A methionine sits at the very start of HicA, the toxin of a toxin-antitoxin pair from Bacillota. Just beyond it runs a helix where leucines and alanines mix with charged side chains, and this surface, along with the toxin's tail, is the site for a 117-residue nanobody. Every structure here is a model, and every binding outcome is a prediction drawn from those models, not a measurement.

The target sequence: MSGKEKLLAKLLAKPMPKDFTKQQLDSLMSKCGCIKMAGGRGSSIKYIYRINAHTTKKLIFDEPHPGNNLYSYQIEKVIEFLKSIGQLD

The starting nanobody: QVQLVESGGGLVQAGGSLRLSCAASGIDSEAAAMAWYRQDPGKQRALVARIYGDSYEKYDDSVKGRFTISRDNAKNTVHLQMNSLKPEDTAVYYCNAFSYTYGVEYWGQGTQVTVSS

Structure prediction before any mutation:
Amino acid sequence: MSGKEKLLAKLLAKPMPKDFTKQQLDSLMSKCGCIKMAGGRGSSIKYIYRINAHTTKKLIFDEPHPGNNLYSYQIEKVIEFLKSIGQLD
Amino acid sequence: QVQLVESGGGLVQAGGSLRLSCAASGIDSEAAAMAWYRQDPGKQRALVARIYGDSYEKYDDSVKGRFTISRDNAKNTVHLQMNSLKPEDTAVYYCNAFSYTYGVEYWGQGTQVTVSS
């Protein structure tokens, strides 16, 4: 399995992981062809995926606190986003 | 000792259906990403379908709408329902497991699928 596929497998594990880090998210999103956006309005995490010349999909949420691990609702948002860009069916 | 044992391959006419089964032992299929790969002569194995922990799925574009991956947790088995088969689907099909806990891949022995026109 590729590094992308291993990160997907971790994200989608049962039970839901409690140790999926921001760094792992960055790596996964980059490998899926997303661009991380610099947050100009505080501590938001933001990614975009370009569908075509006219259409992008966006994922935005606040950084997890405390620590580096994503909350369950953030993992759910990532999963929905990955479906919307064709990484899951 | 992890083992994956495929069954259900064989010869079928185009337009027909087959159901492949992968019996897992030494590993819980829920604790792994389970997949079916295919291998054509002289080529690398290619992903056909994968199922993750909460039944999230990914398919190769060539099989979407025709093949369905599923997991039967009670029997610790994974299936590939192959409908509307085409001669192009002829290959050796392999079961694959990626353990979430150990980060290791396991492979079955393969089962031949042959689709005649």

Residues are numbered sequentially along each chain, with no antibody scheme. All mutations are in the nanobody, and each mutant is compared with the current lead, initially the starting design.

## Positions 33 and 105

How do alanine 33 to valine and glutamate 105 to glutamine affect recognition? Predicted recognition suffers badly. In CDR1, Ala33 grazes the toxin's Ala9, while Glu105 in CDR3 rests on the toxin's Met1 and hydrogen-bonds to its backbone. The mutant has no reliable pose, so either added bulk or lost charge could be responsible.

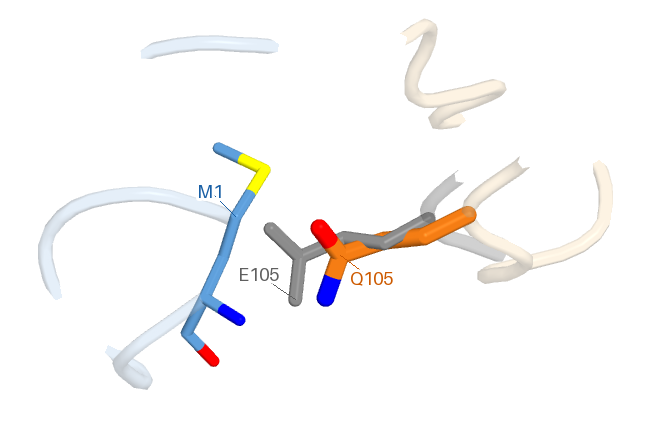
Glutamate 105 to glutamine near the toxin's Met1, with the old side chain gray, the new one orange and target residues blue. Here and below, any dashes link polar atoms that lie close in one sampled model; the description keeps to bonds found in a majority of the models.

## Positions 53 and 105

Would glycine 53 to tyrosine with glutamate 105 to proline keep, gain or lose binding? It is likely to lose a great deal, and no convincing complex emerges. Gly53 in CDR2 makes a backbone hydrogen bond with the toxin's Leu12, an approach that a ring might obstruct. Proline also removes the carboxylate near the toxin's Met1, leaving two suspects.

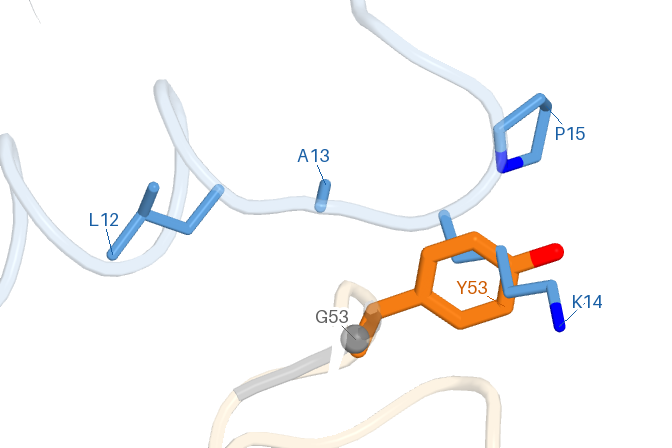
Glycine 53 to tyrosine, overlaid on the earlier pose beside the toxin's Leu12, Ala13 and Lys14.

## Positions 52 and 57

Are tyrosine 52 to isoleucine and glutamate 57 to asparagine, both in CDR2, a help or a hindrance? A help, by prediction, and this mutant becomes the current lead. Ile52 keeps the tyrosine's contacts with the toxin's Leu8, Ala9 and Leu12, and trades Leu88 for Glu5. Asn57 only brushes the toxin's Asp89, giving up a backbone hydrogen bond.

The whole pose shifts. Gly53 loses its bond to the toxin's Leu12, Ala33 reaches the toxin's Met1, and Glu30 swaps a salt bridge with the toxin's Lys14 for packing and a backbone bond. A compact, greasy side chain may seat better on the helix, though the two mutations share the credit.

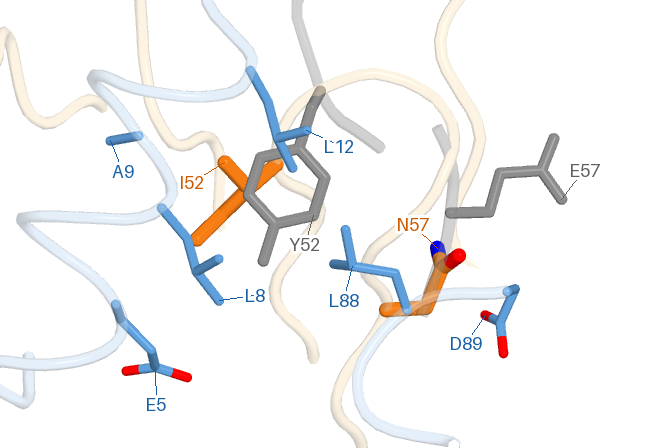
Tyrosine 52 to isoleucine and glutamate 57 to asparagine, with the toxin's Glu5, Leu8, Leu12 and Asp89.

## Positions 52 and 58

Is isoleucine 52 to valine with lysine 58 to valine beneficial, detrimental or neutral? Strongly detrimental in the model, which finds no dependable pose. Valine shortens the side chain lying on the toxin's helix, and in the current lead Lys58 forms a salt bridge with the toxin's Glu5 that valine cannot make. Either loss could matter.

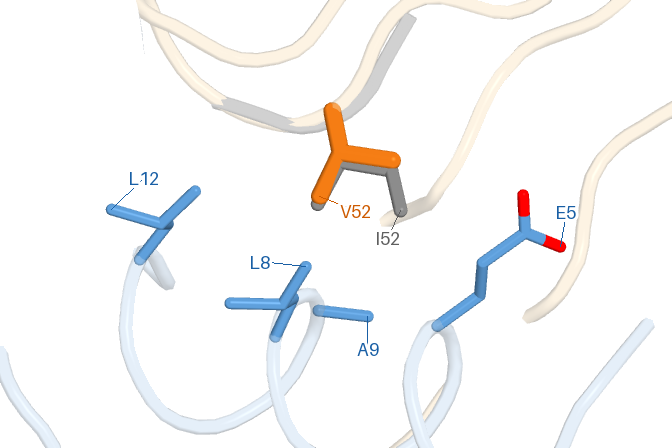
Isoleucine 52 to valine beside the toxin's Glu5, Leu8, Ala9 and Leu12.

## Positions 52 and 55

Which way do isoleucine 52 to threonine and serine 55 to tyrosine move binding? Sharply downward, the prediction says, with no trustworthy pose. Threonine brings a hydroxyl to the toxin's hydrophobic Leu8 and Leu12, plausibly a poor match. Ser55 bonds backbone to backbone with the toxin's Asp89, and the effect of a ring there cannot be separated out.

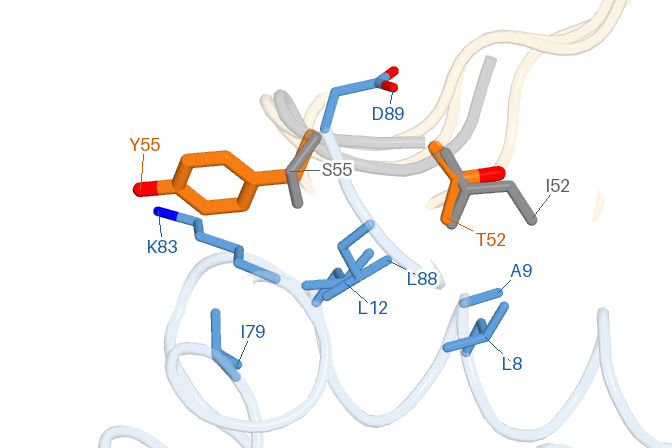
Serine 55 to tyrosine and isoleucine 52 to threonine, with the toxin's Leu8, Leu12, Ile79 and Asp89.

## Position 56

What does tyrosine 56 to phenylalanine do to recognition? Modelled recognition suffers. The CDR2 ring still lies against the toxin's Glu5, Leu8 and Leu88, but the hydrogen bond to Glu5 disappears. Since only the hydroxyl is removed, that bond is the likely reason.

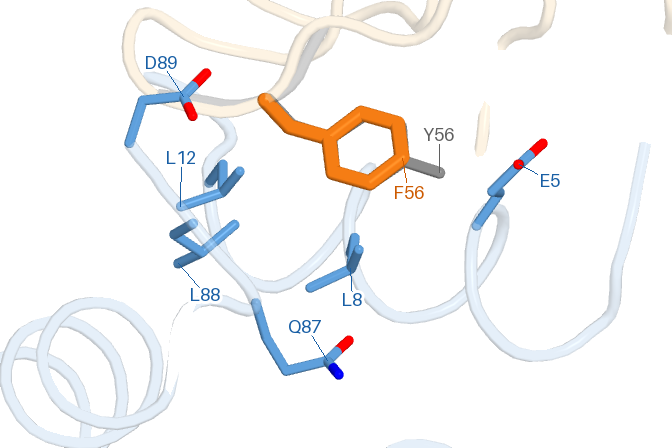
Tyrosine 56 to phenylalanine among the toxin's Glu5, Leu8 and Leu88.

## A charge at 56

Should tyrosine 56 to arginine keep, gain or lose binding? It is expected to lose heavily, and the model cannot place it with confidence. Arginine could in principle pair with the toxin's Glu5, but it probably cannot replace an aromatic ring against two leucines.

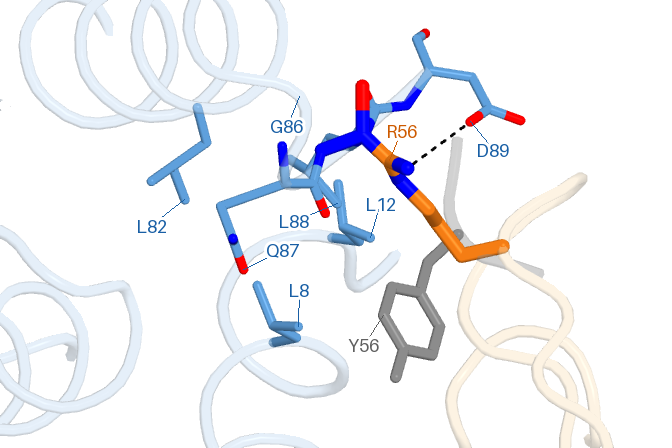
Tyrosine 56 to arginine near the toxin's Leu8, Leu12 and Leu88.

## Position 50

What is the verdict on arginine 50 to phenylalanine? A major hindrance, as computed. The ring, at the base of CDR2, touches the toxin's Met1 and Glu5, but the salt bridge to Glu5 is gone, and Glu30 lets go of the toxin's Lys14. New contacts from Tyr37 and Ser55 do not compensate, suggesting that the positive charge matters.

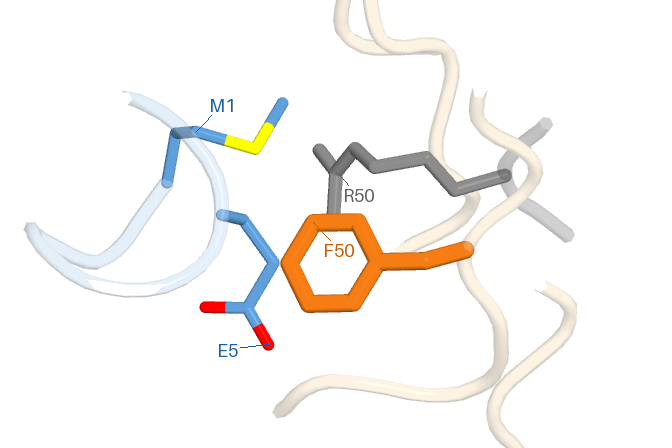
Arginine 50 to phenylalanine beside the toxin's Met1 and Glu5.

## Position 30

How should we class glutamate 30 to serine? Neutral, by prediction, so the current lead stays. Glu30 in CDR1 leans on the toxin's Lys14 and shares a backbone hydrogen bond with it, whereas serine hardly reaches it. That contact appears dispensable.

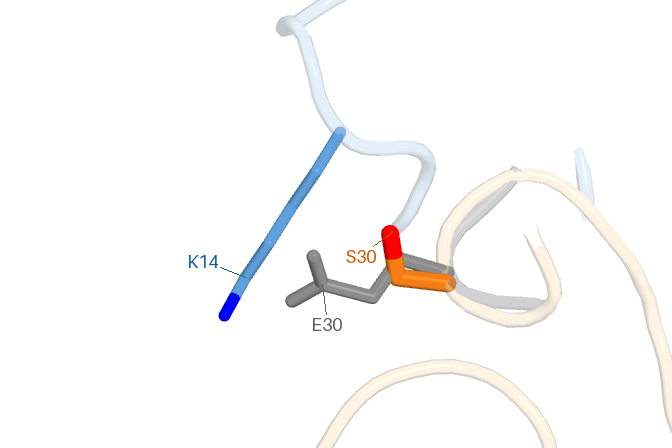
Glutamate 30 to serine next to the toxin's Lys14.

## Positions 54 and 55

Where do aspartate 54 to arginine and serine 55 to tryptophan take binding? Upward in the model, and both carry forward into the current lead. Trp55 keeps the backbone bond with the toxin's Asp89 and spreads across its Leu12, Ile79 and Lys83, a broad patch suited to a large ring. Asp54 only skims the toxin's Lys14, and Arg54 makes no lasting contact. The tryptophan looks the likelier contributor, though it is not tested alone.

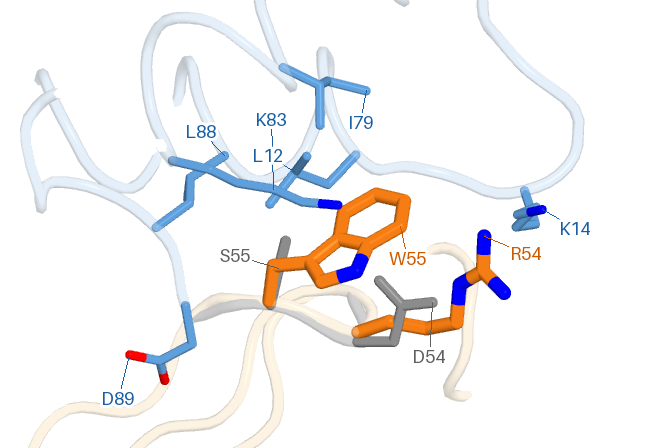
Serine 55 to tryptophan and aspartate 54 to arginine, with the toxin's Leu12, Lys14, Ile79 and Lys83.

## Position 100

How does tyrosine 100 to methionine affect recognition? Predicted recognition falls steeply. Tyr100 in CDR3 covers the toxin's Ala9, Lys10 and Ala13. Methionine keeps the first two but reaches Lys6 instead of Ala13, and Glu30 loses its backbone bond to the toxin's Lys14. A flexible chain may cover this stretch of helix less well.

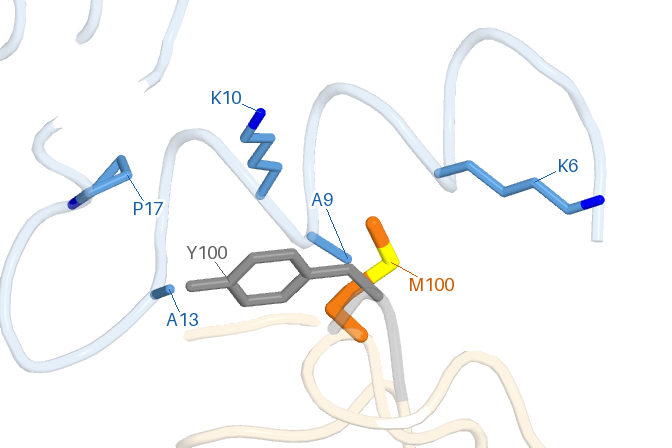
Tyrosine 100 to methionine along the toxin's Lys6, Ala9, Lys10 and Ala13.

## Basic side chains at 52 and 55

Would isoleucine 52 to lysine with tryptophan 55 to histidine keep, gain or lose binding? A large loss is expected, with no credible pose. Lysine puts a charge where isoleucine meets the toxin's Leu8 and Leu12, and histidine offers a smaller, more polar ring to its Ile79. Both plausibly erode hydrophobic packing.

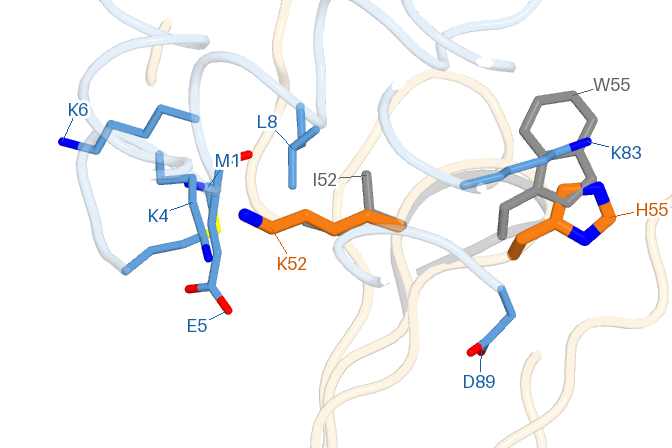
Tryptophan 55 to histidine and isoleucine 52 to lysine, overlaid on the earlier pose near the toxin's Glu5, Leu8 and Lys83.

## Position 56 beside tryptophan

With Trp55 next door, is tyrosine 56 to arginine a help or a hindrance? A severe predicted hindrance, again without a settled pose. The new neighbour apparently cannot make up for tyrosine's hold on the toxin's Glu5, Leu8 and Leu88.

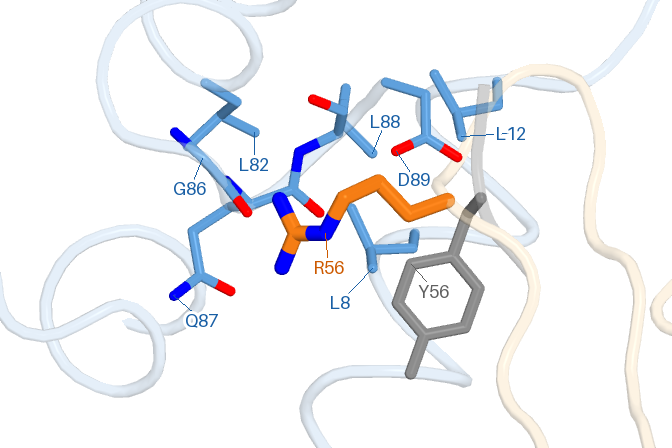
Tyrosine 56 to arginine, overlaid on the earlier pose near the toxin's Leu8, Leu12 and Leu88.

## Positions 31 and 55

Is alanine 31 to serine with tryptophan 55 to glycine beneficial, detrimental or neutral? Detrimental, the model says. Ser31 in CDR1 gains a hydrogen bond to the backbone of the toxin's Lys14, and Glu30 trades its backbone bond there for a salt bridge. Gly55 still bonds to the toxin's Asp89 but leaves Leu12, Ile79 and Lys83, and Ile52 also slips off the toxin's Leu12. The lost packing probably outweighs the polar gains.

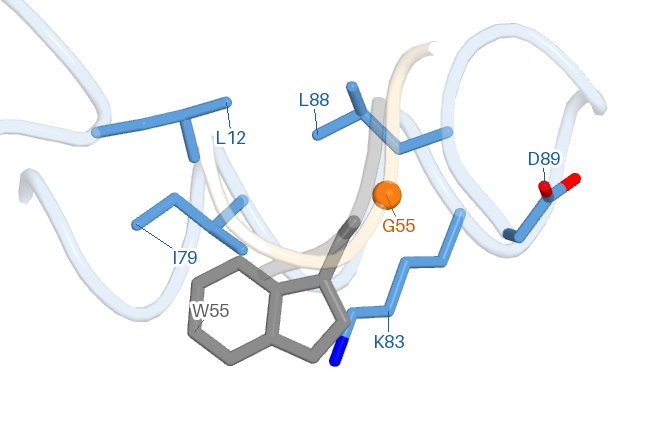
Tryptophan 55 to glycine, with the toxin's Leu12, Ile79, Lys83 and Asp89.

## Positions 56 and 98

In what direction do tyrosine 56 to arginine and phenylalanine 98 to tryptophan push binding? Far downward, as predicted, with no firm pose. Phe98 in CDR3 sits on the toxin's Met1 and Lys6. Arg56 alone gives the same outcome, so we learn little about the larger ring.

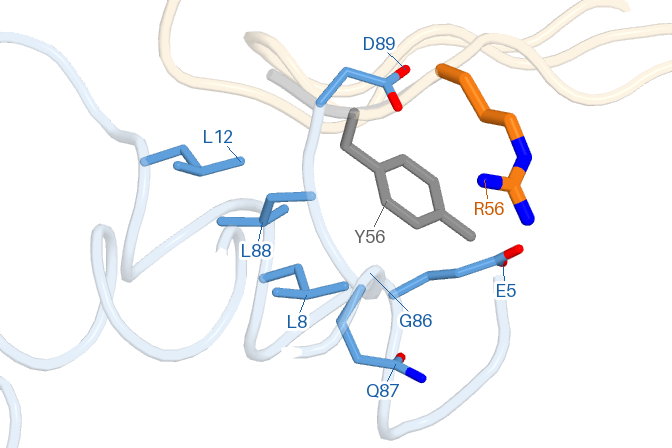
Tyrosine 56 to arginine near the toxin's Glu5, Leu8 and Leu88.

## The hydroxyl at 100

What happens to recognition with tyrosine 100 to phenylalanine? It suffers greatly in the model. The ring retains the toxin's Lys10 but loses Ala9 and Ala13. Tyr100 shows no hydrogen bond to the target, so the contacts do not fully explain why its hydroxyl matters. Both replacements lose the toxin's Ala13, hinting that reach along the helix counts.

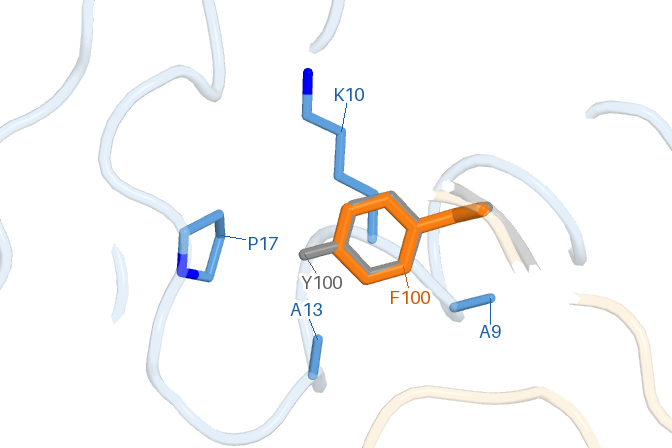
Tyrosine 100 to phenylalanine beside the toxin's Ala9, Lys10 and Ala13.

## The hydroxyl at 98

Should phenylalanine 98 to tyrosine keep, gain or lose binding? It is likely to gain, and it becomes the current lead. Tyr98 holds on to the toxin's Met1 and Lys6 and adds Ala9. No new hydrogen bond appears, so fuller packing is the plausible cause.

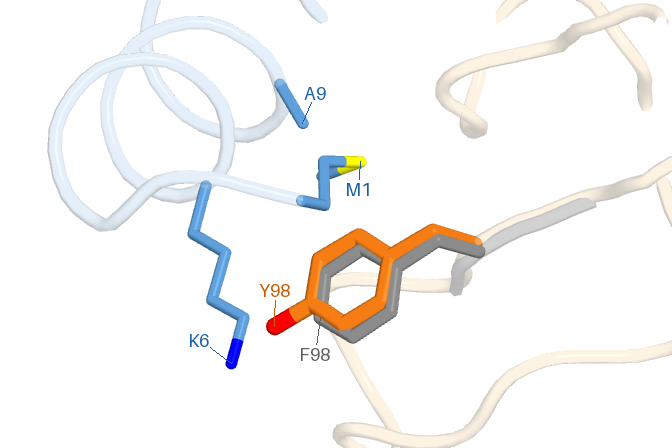
Phenylalanine 98 to tyrosine against the toxin's Met1, Lys6 and Ala9.

## What HicA asks of a binder

The best design carries Ile52, Arg54, Trp55, Asn57 and Tyr98. It is predicted to bind far better than the start, with a confidently modelled interface.

Its sequence: QVQLVESGGGLVQAGGSLRLSCAASGIDSEAAAMAWYRQDPGKQRALVARIIGRWYNKYDDSVKGRFTISRDNAKNTVHLQMNSLKPEDTAVYYCNAYSYTYGVEYWGQGTQVTVSS

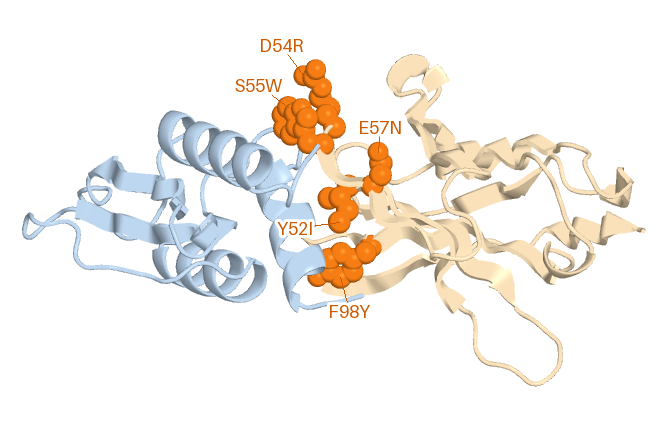
The final complex, with the target pale blue, the binder pale orange and side chains that differ from the start as orange spheres.

The predictions favor a hydrophobic CDR2 core, with isoleucine at 52 on the toxin's Leu8, Ala9 and Leu12, and tryptophan at 55 over its Leu12, Ile79 and Lys83, although neither is tested alone. Around the toxin's Glu5, they favor Arg50 for its charge and Tyr56 for both ring and hydroxyl, with Lys58 adding another salt bridge. In CDR3, they favor tyrosines at 98 and 100, covering the toxin from Met1 to Ala13. Position 30 tolerates serine.

The models argue against removing the charge at 50 or replacing tyrosine at 56 or 100, even with phenylalanine. On the weaker evidence of paired mutations, they also discourage a smaller or polar residue at 52, shrinking Trp55, and replacing Glu105.